# Side-chain swaps in a minibinder against an HPr domain

The target was an HPr domain-containing protein from Bacillaceae, and the sequence used may represent a single domain of it.

Target sequence: MNAGLNVAKGLETGSKESRKVLNIVHTANKFDSSIVLHTPHKVIDVKSFLGLSVSLSDKDDYKLEVHGPDKEKAENAMVDIFTENGLKVHIV

The site was mostly helical. It included target residues S18, R19, L22, V25, H26 and N29 along one stretch, the hydrophobic pair F49 and L50 on another, and D45 and S48 in a neighbouring strand and loop. The binder was a three-helix protein of 75 residues.

Starting binder: SERDRALAAADAVIDLLAELEEEAGIDLSPVVRSFRHLRAAIERGEVDYRIAIDVLRKDYRELERMIRRARRRRQ

The two are predicted to dock like this:
Amino acid sequence: MNAGLNVAKGLETGSKESRKVLNIVHTANKFDSSIVLHTPHKVIDVKSFLGLSVSLSDKDDYKLEVHGPDKEKAENAMVDIFTENGLKVHIV
Amino acid sequence: SERDRALAAADAVIDLLAELEEEAGIDLSPVVRSFRHLRAAIERGEVDYRIAIDVLRKDYRELERMIRRARRRRQ
Repeated sequence: MNAGLNVAKGLETGSKESRKVLNIVHTANKFDSSIVLHTPHKVIDVKSFLGLSVSLSDKDDYKLEVHGPDKEKAENAMVDIFTENGLKVHIV
Repeated sequence: SERDRALAAADAVIDLLAELEEEAGIDLSPVVRSFRHLRAAIERGEVDYRIAIDVLRKDYRELERMIRRARRRRQ
């Protein structure tokens, strides 16, 4: 466990972007709907930790596209979690 | 346990990120930090383990595809 403990200690000093990614992806994965984020540069599956990890910026306006059986609940939760993390998002 | 499975999945993804860095000649340090952050959250019980496992397995499959593409370009 020593190697795992060393990694955990390193992550305790991680950036706020890593925390934002965790919060957003974790929330998105609670819903069955597909959740897609449009950035000025590309389209991202918000349920993908890998995809979102490379894309977030505090200064971008994002467009959120949600489709599926729990669309309304997912949209509300996603707007809330983006706002809580200081990100601007609009439903499309 | 689900916690142990989630930790193992996180470690597997981090290993694949190191492999992708080597195969593609790119710096993925910000991405590695994000996955290490997730691993720490799993260790502390701060996330739903089933969600963490599903996320990590999805990203694992995507990383495998990226690594295979990187290897083909080096052939």

All structures and outcomes here were computed, and none was measured. Each variant was built on the best design so far, called the working design, and compared with it.

## Helices 2 and 3 around target F49 and V25

With S34A, the binder likely ranked alongside the starting design. On helix 2, S34 had hydrogen-bonded to target S18 and rested against target F49, and alanine kept only the F49 contact. The pose shifted: binder H37 reached target G14 and binder E46 paired with target R19, while binder V47 left target H26. The hydroxyl seemed dispensable, but the working design stayed unchanged.

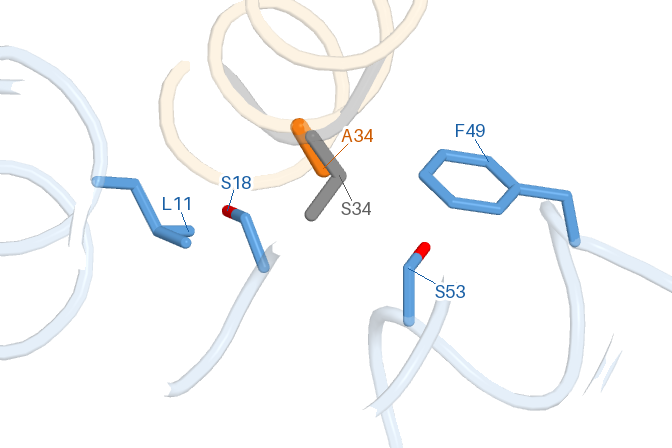
S34A near target S18 and F49, with the old binder laid onto the new pose, the old side chain gray, the new one orange and target residues blue. Each close-up shows one of several predicted models, with close polar atoms joined by dashes; only those that persist from model to model count as bonds in the text.

The R39I+V55E variant was expected to bind less avidly than the working design. R39, on helix 2, had no steady partner, whereas V55, on helix 3, had lain against target V25, N29 and F49. The variant could not be placed reliably. Burying a carboxylate among largely nonpolar neighbours may have been costly, although the swaps were not tested separately.

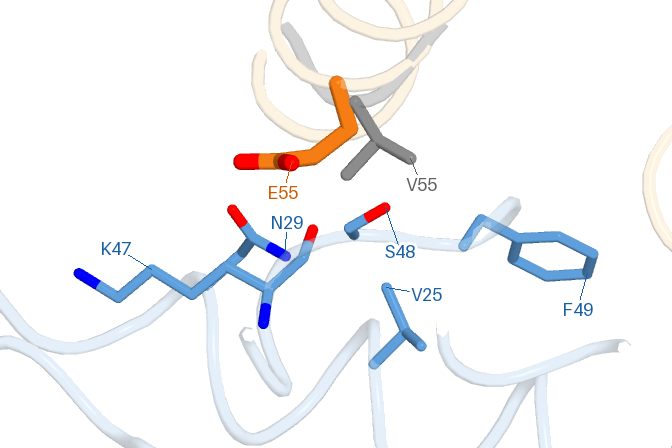
V55E near target V25, N29 and F49, with the variant laid onto the earlier design's pose.

Once R44H+V55D was made, the predicted interaction was severely undermined. R44, on helix 2, had made no lasting contact, and again no trustworthy pose emerged. Both variants with an acid at binder position 55 had lost ground, suggesting a preference for a nonpolar side chain there, though each carried a second swap.

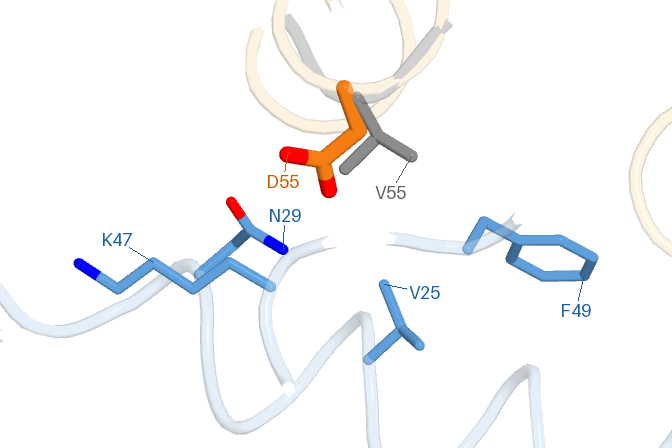
V55D near target V25, N29 and F49, with the variant laid onto the earlier design's pose.

With A40G+Y49D, the binder likely ranked above the working design, and both swaps were carried forward. Neither binder position, 40 on helix 2 or 49 on helix 3, touched the target steadily before or after. Elsewhere, binder V55 lost target N29, and binder D59 lost its hydrogen bond to the target F49 backbone. These contacts did not explain the gain.

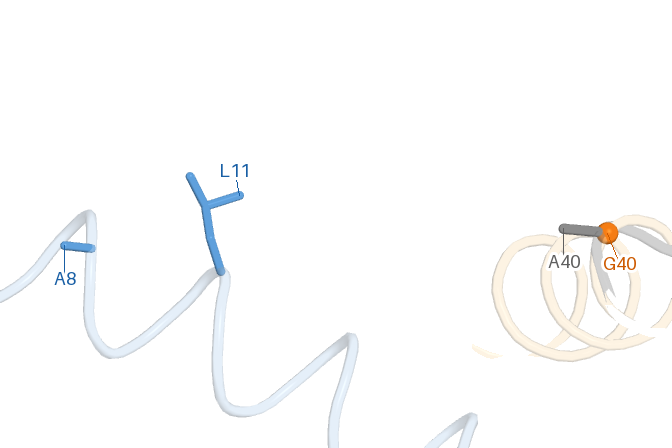
A40G with target A8 and L11.

The R33A+S34A variant was expected to bind more avidly, and it became the working design. On helix 2, position 33 only grazed target S18 as either residue, while position 34 again gave up its hydrogen bond and stayed against target F49. Alanine favors helices, which may have helped. S34A alone had been neutral in an earlier background, so the gain could not be assigned to either swap.

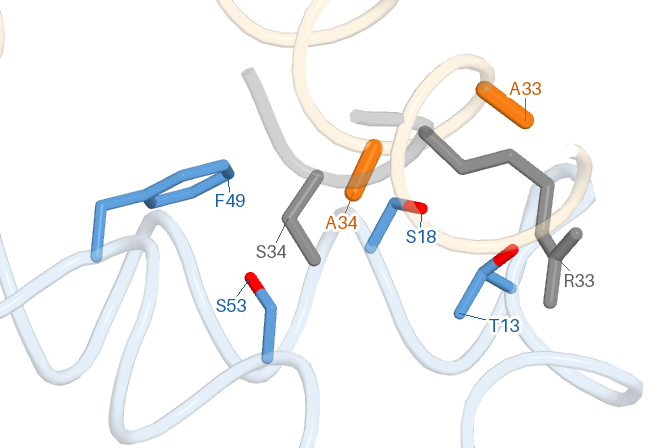
R33A+S34A with target T13, S18, F49 and S53.

## The loops and the far end of helix 3

Once I26V+V47A was made, the modelled interaction was greatly weakened. Both were binder loop positions. I26 had merely brushed target N2, but V47 had nestled against target L22 and H26. Neither smaller replacement held a steady contact, and binder H37 lost target R19. Alanine was plausibly too short to fill the space left by valine, though I26V may have contributed.

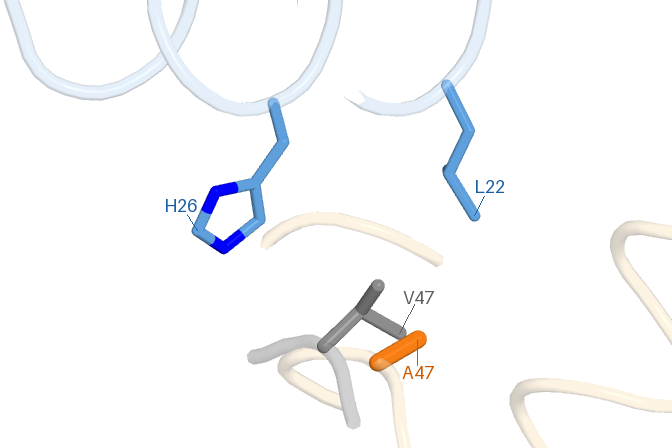
V47A with target L22 and H26.

With E43A+R69E, the binder likely ranked level with the working design, which was retained. Position 43 on helix 2 and position 69 on helix 3 had no steady target partners before or after, which may be why the changes in charge mattered little.

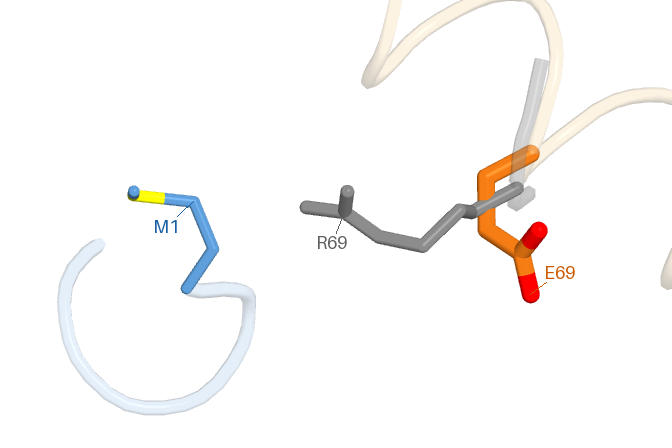
R69E with target M1.

The L63K variant was predicted to bind far less avidly. Lysine on helix 3 still touched target L50, as leucine had, but the binder shifted. Binder V31 gained target L50, and binder A41 and E46 met target S15. Meanwhile, binder A34 left target F49, and binder H37 left target S18 and R19. A charged group probably suited this hydrophobic spot poorly, even though the local contact survived.

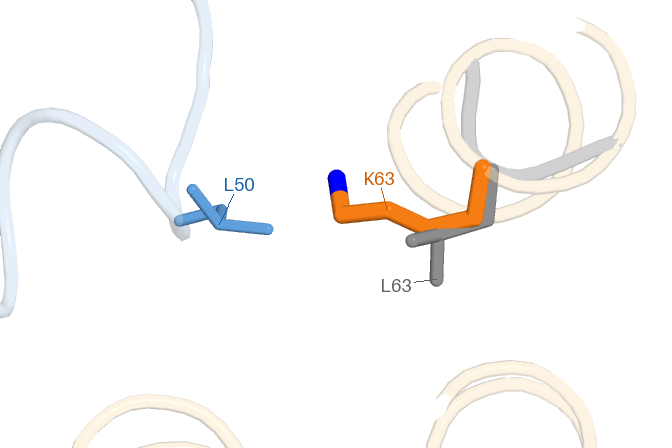
L63K beside target L50, with the old binder laid onto the new pose.

## Helix 2 along target S18, R19 and L22

Once H37K was made, the predicted interaction was badly undermined. Histidine had lain against target S18 and R19, whereas lysine met target G14 in a shifted pose. Binder A34 and D59 gained contacts with target L11 and F49, respectively, but binder V47 and D48 both lost target H26. A flexible cation may have been a poor substitute for a ring next to the target's positive R19.

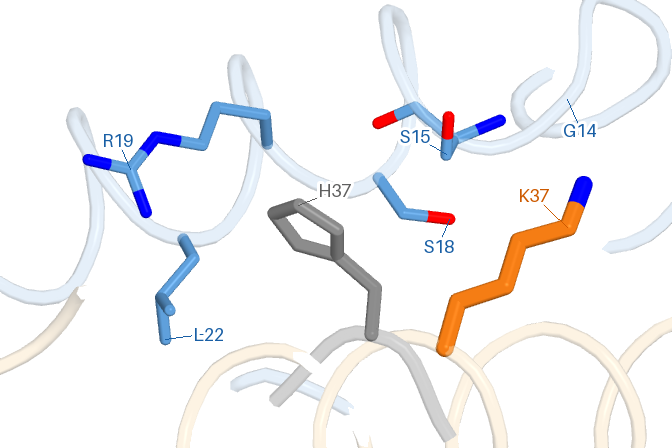
H37K with target G14, S18 and R19.

With A33N+A34Y, the binder likely ranked far below the working design. A33 had skimmed target S18 and A34 had sat against target F49, but the variant had no dependable pose. Since both serine and alanine had fitted at position 34, tyrosine may have been too large. Asparagine's weak preference for helices could also have counted.

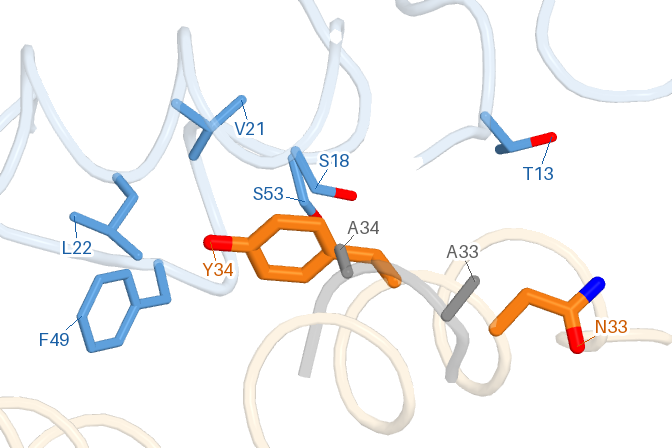
A33N+A34Y with target S18, V21, L22 and F49.

The A33E+A41I variant was expected to bind less avidly. E33 only brushed target L11, while I41 pressed against target R19 and L22, where alanine had scarcely reached L22. Binder H37 traded target R19 for S15, and binder D48 lost its backbone hydrogen bond to target H26. Target R19 gained a salt bridge with binder E46 but also a like-charged neighbour in binder R44. The added packing apparently did not repay the other changes.

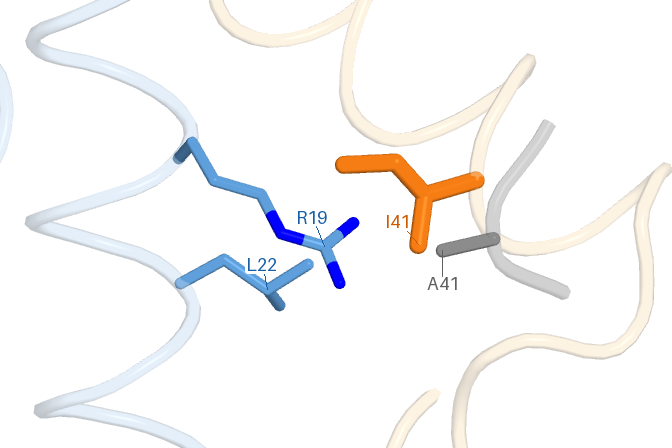
A41I with target R19 and L22.

## The surfaces at target H26 and L50

Once I51E was made, the computed interaction was sharply weakened. On helix 3, I51 had leaned on target H26 and N29, and the glutamate variant could not be positioned with confidence. Polar residues still offer faces for packing, and isoleucine probably covered these better than a carboxylate that prefers water.

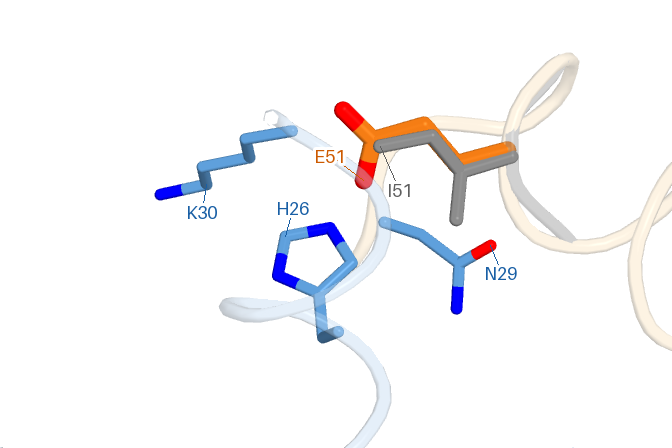
I51E near target H26, N29 and K30, with the variant laid onto the earlier design's pose.

With F35K, the binder likely fell far below the working design. F35, on helix 2, had fitted against target F49 and L50, and no reliable pose remained with lysine. The swap presumably broke up a hydrophobic cluster by replacing a broad ring with a charged chain.

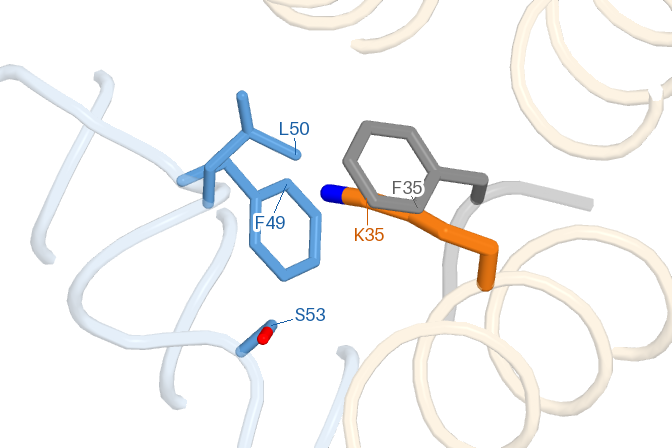
F35K with target F49, L50 and S53.

The A24I+V47H variant was predicted to bind much less avidly. Position 24, on helix 1, lost a glancing contact with target M1, while H47 in the loop still met target L22 and H26. The contacts offered little explanation. Both replacements of V47 had accompanied large losses, consistent with a need for valine's shape and nonpolar character, but neither was tested alone.

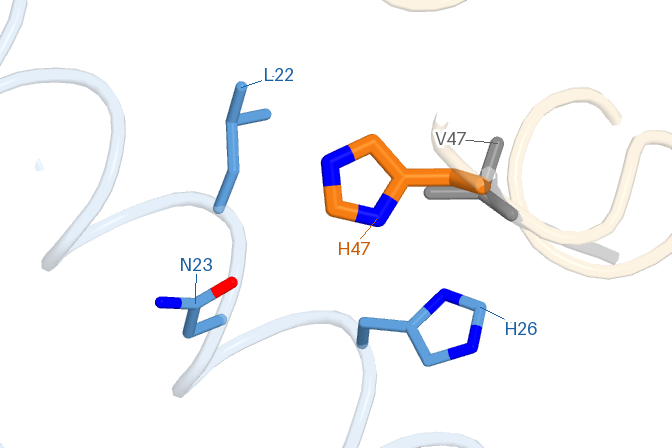
V47H with target L22, N23 and H26.

## The packing face of helix 2

Once H37F was made, the predicted interaction was greatly strengthened, and this variant became the working design. Phenylalanine kept histidine's contacts with target S18 and R19 and extended them to S15 and L22. Binder E46 formed a salt bridge with target R19, although the positive binder R44 also drew close to it. The larger, nonpolar ring probably covered the target's leucine and the hydrocarbon part of its arginine better than histidine or lysine could.

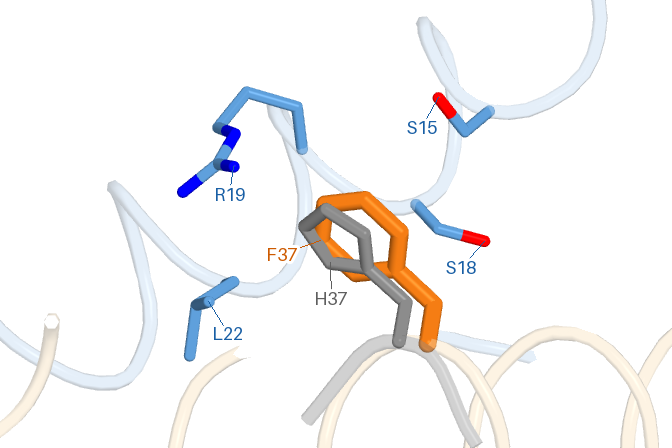
H37F with target S15, S18, R19 and L22.

With F35Y+A41L, the binder likely ranked far below the working design. F35 had rested on target F49 and L50, and A41 had just reached target L22, but the variant's placement was uncertain. A buried hydroxyl at position 35 or crowding at 41 could have been responsible. The latter would also fit the loss with A33E+A41I.

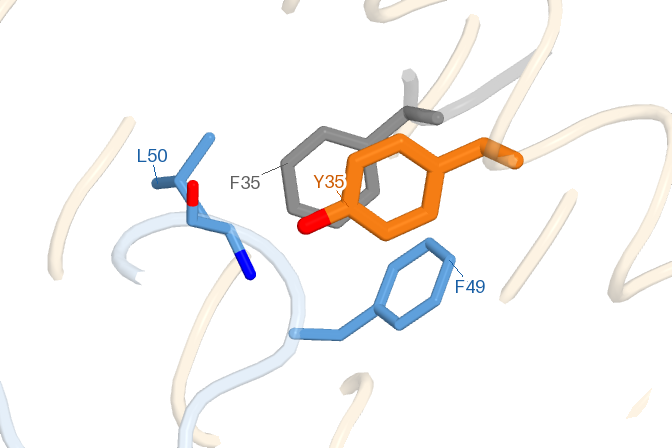
F35Y with target F49 and L50.

The V31I variant was expected to bind about as well as the working design, and it was not kept. Valine had touched target V54, and isoleucine reached target S53 as well. The position seemed to have room for an extra carbon without benefiting from it.

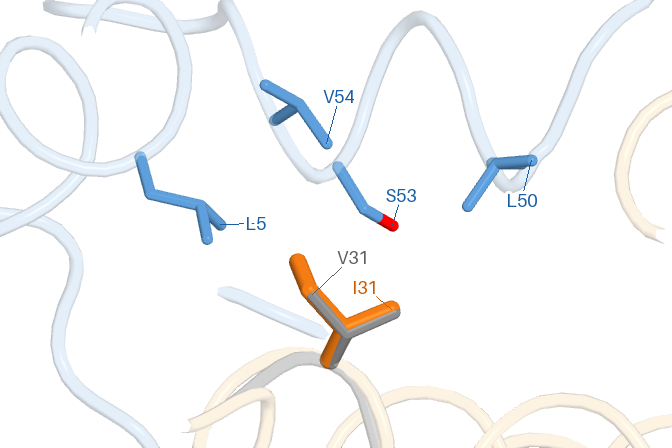
V31I near target L50, S53 and V54, with the old binder laid onto the new pose.

## The whole interface

The best design overall carried R33A+S34A+H37F+A40G+Y49D. It was predicted to bind far better than the start, and its interface was modelled with confidence.

Final binder: SERDRALAAADAVIDLLAELEEEAGIDLSPVVAAFRFLRGAIERGEVDDRIAIDVLRKDYRELERMIRRARRRRQ

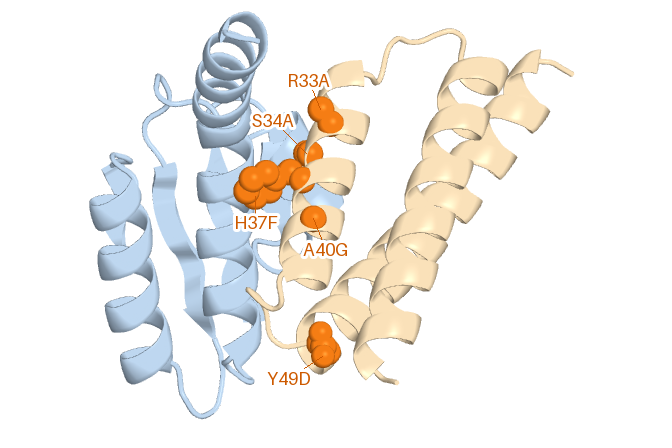
The final complex, with the target pale blue, the binder pale orange and side chains that differ from the start as orange spheres.

The predictions favored a nonpolar binding face: binder F35, L38 and L63 over the target's F49 and L50 patch, V47 and I51 around target H26, and V55 against target V25. The clearest single gain came from phenylalanine at binder position 37, spanning target S15, S18, R19 and L22. Small side chains appeared to suit binder positions 34 and 41, and either valine or isoleucine served at 31. Binder E46, D48, K58 and D59 made polar links to target R19, H26, D45 and S48, respectively, though none was swapped to test its value.

The predictions disfavored lysine at binder positions 35, 37 and 63 and glutamate at 51. With less certainty, because the swaps came in pairs, they also argued against acids at 55, alanine or histidine at 47, tyrosine at 35, and added bulk at 34 or 41.